# A Minibinder Against a RelE/ParE Family Toxin

The target is a RelE/ParE family toxin from a type II toxin-antitoxin system of Euryarchaeota. Its binding site lies mainly on β-strands, where hydrophobic side chains are bordered by charged and polar ones.

Target sequence: MTYRVKIHKQVVKALQSLPKAHYRRFLEFRDILEYEPVPREKFDVIKLEGTGDLDLYRARLGDYRVIYSVNWKDKVIKILKLKPRGRAYK

Starting binder, a helical protein of 64 residues: SEDDRVERLLLNRFYRLTKIGDYDIALFVYNEFIRSDKFKSLPKSKQERVIKRMKERLEEIKNQ

In silico complex, binder last:
Amino acid sequence: MTYRVKIHKQVVKALQSLPKAHYRRFLEFRDILEYEPVPREKFDVIKLEGTGDLDLYRARLGDYRVIYSVNWKDKVIKILKLKPRGRAYK
Amino acid sequence: SEDDRVERLLLNRFYRLTKIGDYDIALFVYNEFIRSDKFKSLPKSKQERVIKRMKERLEEIKNQ
Repeated sequence: MTYRVKIHKQVVKALQSLPKAHYRRFLEFRDILEYEPVPREKFDVIKLEGTGDLDLYRARLGDYRVIYSVNWKDKVIKILKLKPRGRAYK
Repeated sequence: SEDDRVERLLLNRFYRLTKIGDYDIALFVYNEFIRSDKFKSLPKSKQERVIKRMKERLEEIKNQ
């Protein structure tokens, strides 16, 4: 059984400006999430907050971080933010 | 009452999940909560109060 991965509109926009190598790593990440919703080893995933039904995670994709949600009941993942490494969002 | 407990649970969870302070994430969480079975189990007056408080939190985040 797999998870359905949805991508927030703002992330789709942000993807358009990524270098090719970063975009390819994002696609790899999205594909892995379908089968492994918390790929801690490959993407240095940490849990930000959660309720047990809806959990928020941060993954590291090289120079970029991705914030995503897992709805465990509905088996839906939504990629919510793509952020470059740097200041601001700790 | 049980309805009061559910209302408090939803609000506490919403505030916790929106601690990141990102408006787009908070709006996503809001939409997930209002379509949840726990929210729908509340009487309408409590649903309206929960929505009001969540929208106040959304506005707070928006203005950061």

All structures and changes in binding described here are computed, and none has been checked by experiment. Each variant is compared with the template, the best design up to that point.

## Helices 1 and 2 and their connecting loop

L17H is predicted to weaken binding. In the binder's helix 1, Leu17 rests against target Glu49, Gly50, Thr51 and Leu56. Histidine keeps these neighbors and adds a hydrogen bond to the backbone of target Leu54, which probably does not repay the cost of placing a polar ring among leucines.

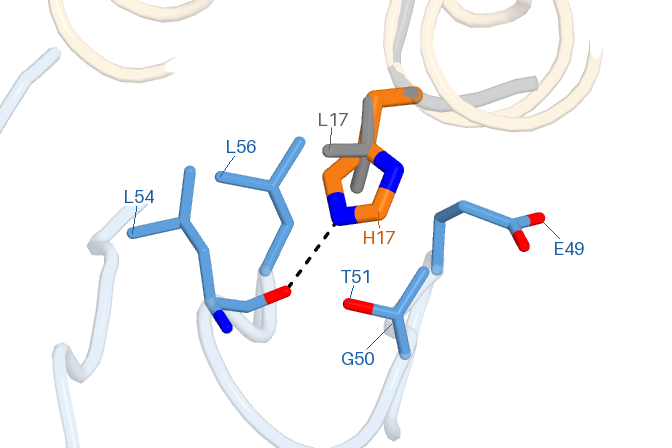
L17H beside target Glu49, Thr51, Leu54 and Leu56, with the old side chain gray, the new one orange and target residues blue. The close-ups each come from a single predicted structure, whose polar contacts are dashed; the discussion ignores those that don't recur across predictions.

R16Y+E32F ranks far worse than the template. Binder Arg16 forms a salt bridge with target Glu49 and a hydrogen bond to the Gly50 backbone, while binder Glu32 lies against target Leu54. With both made aromatic, the binder cannot be placed reliably, and either substitution could be responsible.

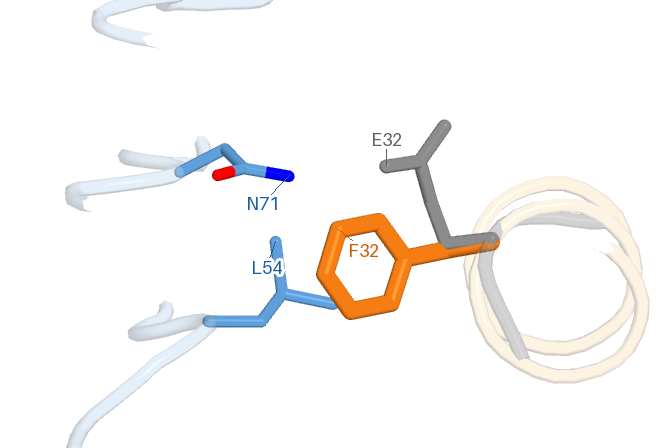
E32F overlaid on the template's pose, near target Leu54 and Asn71.

D22W+F28I is predicted to impair binding severely. Binder Asp22, in the loop, pairs with target Lys81, and Phe28 of helix 2 spans target Leu54, Ser69, Lys78 and Leu80. No dependable complex emerges, plausibly because tryptophan lacks the charge and isoleucine covers less surface than the ring.

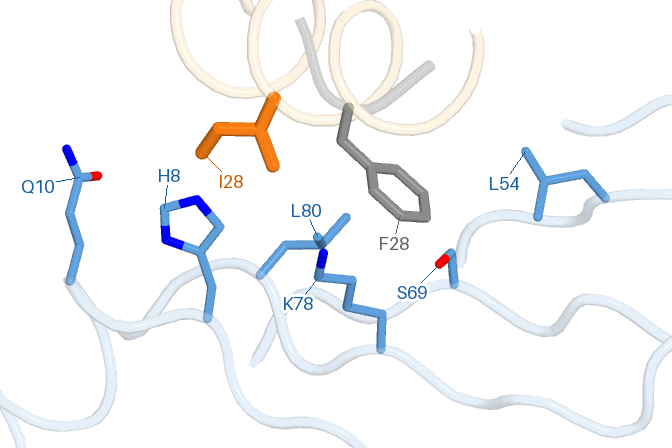
F28I with target Leu54, Ser69, Lys78 and Leu80.

I20A+I25N scores far below the template. Binder Ile20 contacts target Leu48, and binder Ile25 sits against target Ile67, Leu80 and Lys81. Shortening one and making the other polar likely strips away hydrophobic contact, although the variant's placement is too uncertain to show this.

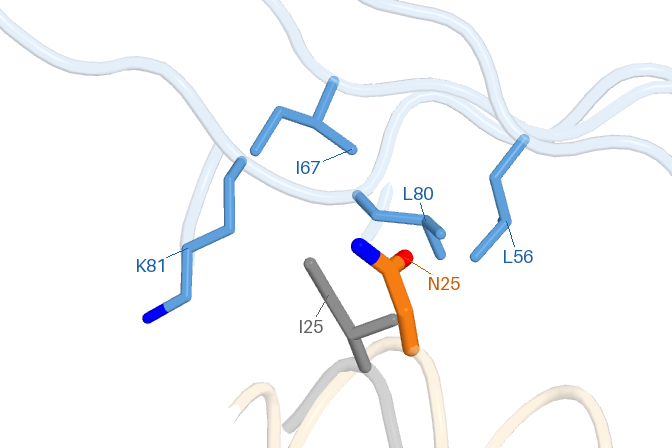
I25N overlaid on the template's pose, near target Ile67, Leu80 and Lys81.

R13N+I20L is predicted to improve binding and becomes the template. The new side chains keep the old partners, target Thr51 and Leu48 respectively. Elsewhere, binder Lys19 and Lys38 gain salt bridges to target Glu49 and Asp53, while binder Asp22 fits less closely against target Lys81. The new bridges may contribute, but neither substitution can be credited alone.

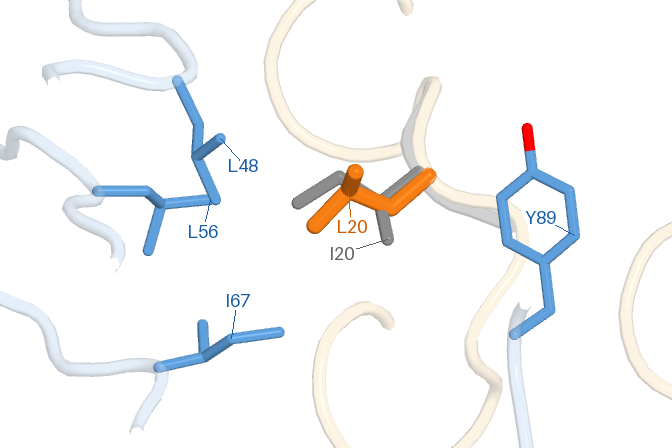
I20L among target Leu48, Leu56, Ile67 and Tyr89.

## Charged contacts and the loop beside target Leu48

K19E+E32S is predicted to be very harmful. In the template, binder Lys19 pairs with target Glu49, and binder Glu32 both touches target Leu54 and hydrogen-bonds to Asn71. The variant has no well-defined binding mode. Glutamate at 19 may repel the former partner, and serine is probably too short to do the work of Glu32.

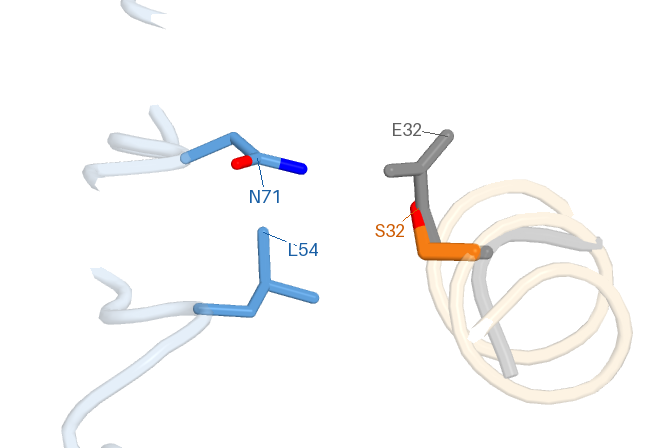
E32S beside target Leu54 and Asn71.

R16Y alone ranks far worse. Binder Arg16 lies along target Glu49 and hydrogen-bonds to the Gly50 backbone, whereas tyrosine leaves the binder's position unresolved. This substitution thus does harm without E32F, suggesting that a long, positive side chain suits this acidic spot.

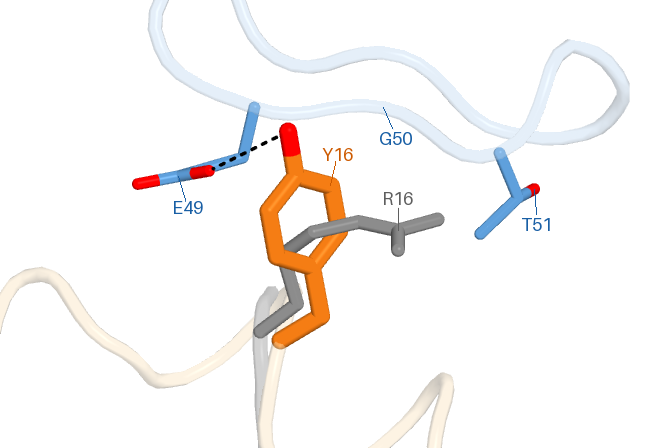
R16Y beside target Glu49, Gly50 and Thr51.

L20I+Y30F+S45E scores above the template, and all three substitutions are carried forward. Binder position 20 returns to isoleucine and still meets target Leu48. Positions 30 and 45, in helices 2 and 4, make no lasting target contact before or after. Binder Asp22 regains its close fit with target Lys81, while Arg16 loses its packing against target Glu49 and Lys19 loses its salt bridge. These mixed changes do not explain the gain.

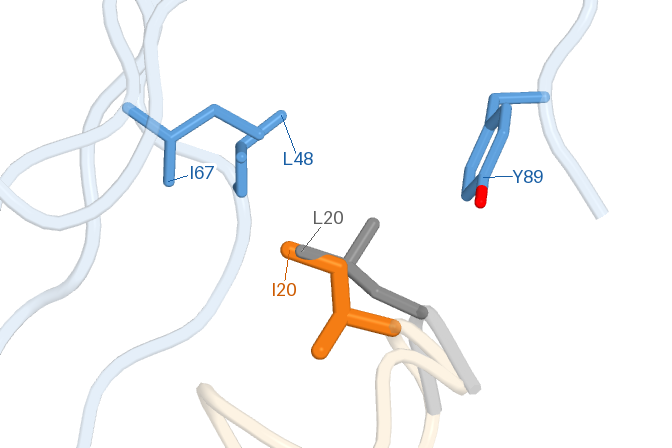
L20I with target Leu48, Ile67 and Tyr89.

R16K+I20F+K38R is predicted to weaken binding greatly. The original residues engage target Gly50, Leu48 and Asp53 respectively, and their replacements yield no trustworthy complex. Since every charge is preserved, shape probably matters: lysine lacks arginine's forked hydrogen-bonding group, and phenylalanine may crowd the loop.

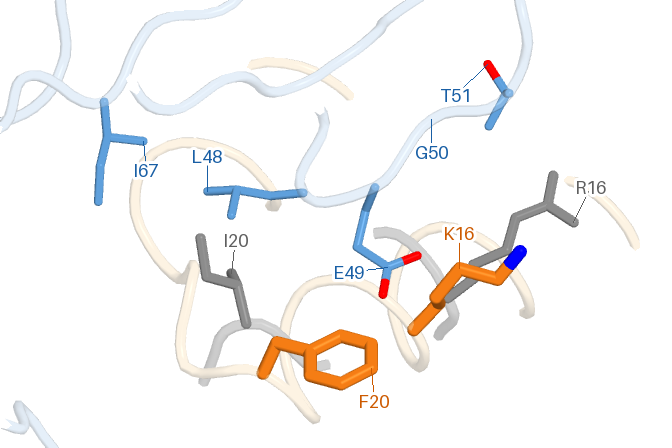
R16K+I20F overlaid on the template's pose, near target Leu48, Glu49 and Gly50.

R16N+D37W+K38F scores far lower than the template. Binder Asn16 only grazes target Glu49, and the hydrogen bond to Gly50 disappears. In helix 3, Asp37 and Lys38 give up salt bridges to target Lys73 and Asp53, and the aromatic replacements find no stable partners. Together, these polar losses likely account for the drop.

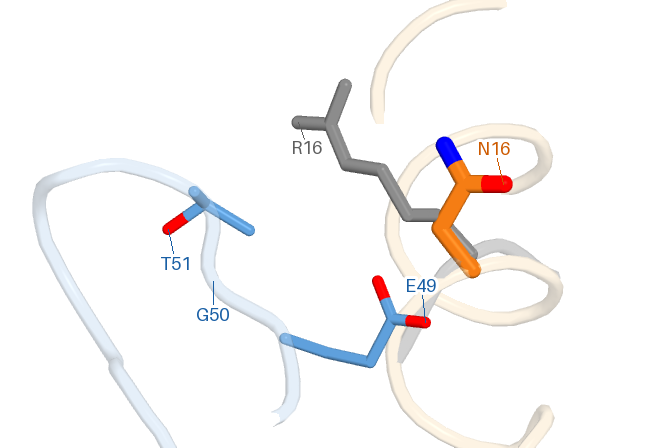
R16N beside target Glu49, Gly50 and Thr51.

## Helix 2 and the acids facing target Lys81

For I20A+D24N+F33Y, binding is predicted to be greatly impaired. In the template, binder Ile20 meets target Leu48, Asp24 pairs with target Lys81, and Phe33 just brushes target Leu54. The variant cannot be positioned with confidence. It shares I20A with an earlier unfavorable variant, but the lost charge at 24 is an equally plausible cause.

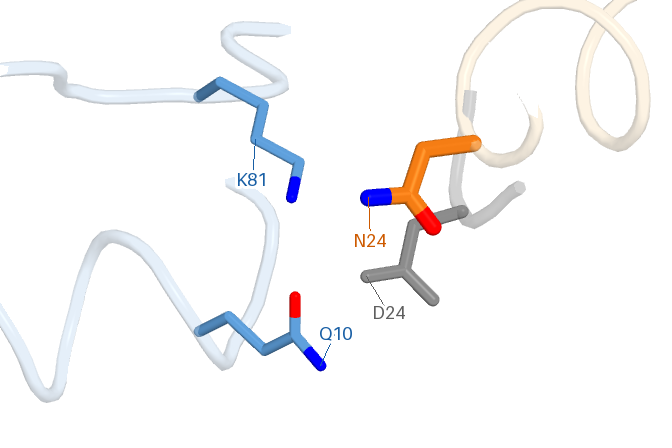
D24N overlaid on the template's pose, near target Gln10 and Lys81.

F28D+V29E ranks far worse. Binder Phe28 covers the patch around target Leu54 and Leu80, with Val29 at the fringe of that patch. No reliable arrangement is found for the variant, as might be expected when adjacent carboxylates must shed water to face leucines.

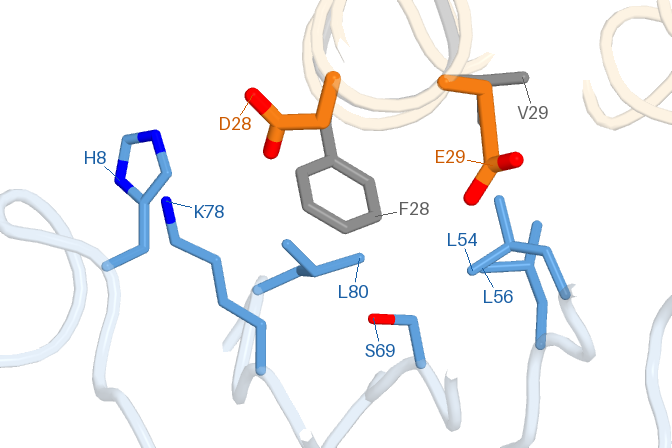
F28D+V29E overlaid on the template's pose, near target Leu54, Lys78 and Leu80.

R16H+D22K is predicted to be strongly harmful. The template's links from Arg16 to target Gly50 and from Asp22 to target Lys81 give way to an ill-defined complex. Histidine may fall short of the Gly50 backbone, and lysine at 22 would face another positive charge.

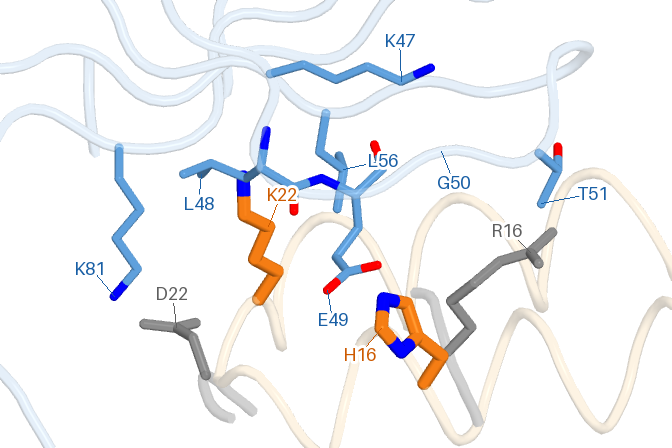
R16H+D22K overlaid on the template's pose, near target Glu49, Gly50 and Lys81.

E32L by itself scores far below the template. Binder Glu32 lies against target Leu54 and hydrogen-bonds to Asn71. Leucine could in principle keep the nonpolar contact, yet the binder's placement becomes uncertain. The carboxylate therefore seems important, through its hydrogen bond or its charge.

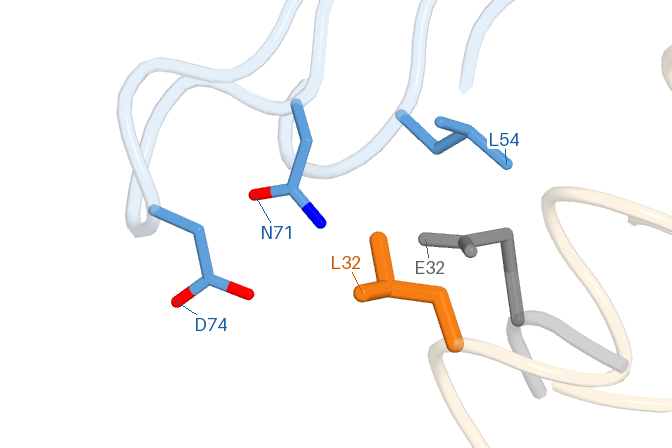
E32L overlaid on the template's pose, near target Leu54, Asn71 and Asp74.

## The surface from target Glu49 to Leu56

L17Y+D24Y+F33V is predicted to weaken binding sharply. Binder Tyr17 gains a hydrogen bond to the backbone of target Leu54 but loses leucine's packing with Thr51 and Leu54. Tyr24 forfeits the salt bridge to target Lys81, and Val33 loses a faint contact with target Leu54. New bridges from binder Arg16 and Arg35 to target Glu49 and Asp74 apparently cannot compensate.

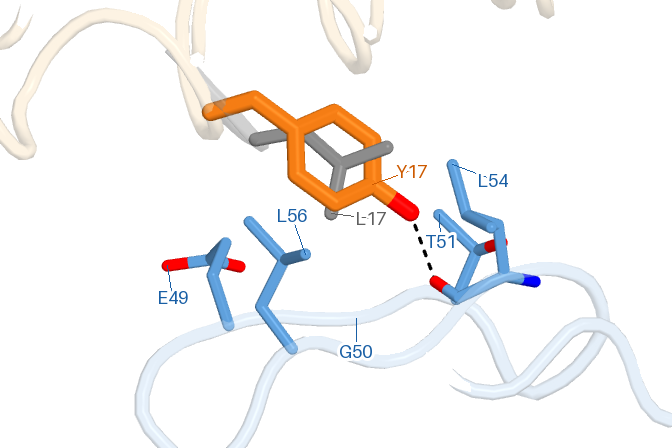
L17Y among target Glu49, Thr51, Leu54 and Leu56.

L17M is predicted to strengthen binding and is kept. Methionine touches the same target residues as leucine: Glu49, Gly50, Thr51, Leu54 and Leu56. Binder Arg16 recovers its salt bridge with target Glu49, and binder Phe33 settles against target Thr51. The flexible, unbranched side chain may fit this surface more easily while keeping it nonpolar.

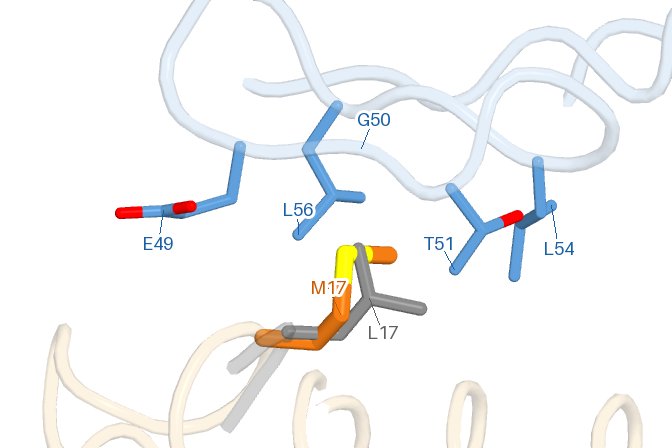
L17M among target Glu49, Thr51, Leu54 and Leu56.

## The whole interface

The best design is R13N+L17M+Y30F+S45E relative to the start. It ranks far better than the starting binder, and its interface is predicted with confidence.

Final sequence: SEDDRVERLLLNNFYRMTKIGDYDIALFVFNEFIRSDKFKSLPKEKQERVIKRMKERLEEIKNQ

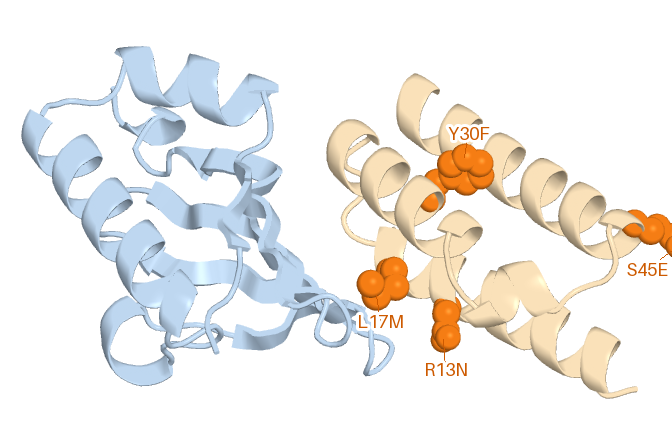
The final complex, with the target pale blue, the binder pale orange and side chains that differ from the start as orange spheres.

The predictions favor a hydrophobic center on the binder: methionine, ahead of leucine, at 17 against target Leu54 and Leu56, isoleucine at 25 against target Ile67 and Leu80, and phenylalanine at 28 across target Leu54 and Leu80. Isoleucine and leucine both appear acceptable at 20, although its contact with target Leu48 is not evident in the final complex.

Around this center, they favor arginine at 16 for target Glu49 and Gly50, glutamate at 32 for target Asn71, and aspartates at 22 and 24 for target Lys81. Binder Arg35 and Asp37 add salt bridges to target Asp74 and Lys73. The evidence is clearest at 16, 17 and 32, where single substitutions isolate the effect.

The predictions disfavor tyrosine at 16, leucine at 32, and histidine at 17 despite its extra hydrogen bond. With less certainty, the combined variants also argue against other replacements of Arg16, against small or polar residues at 20, 25 and 28, and against removing the acids that face the target's lysines.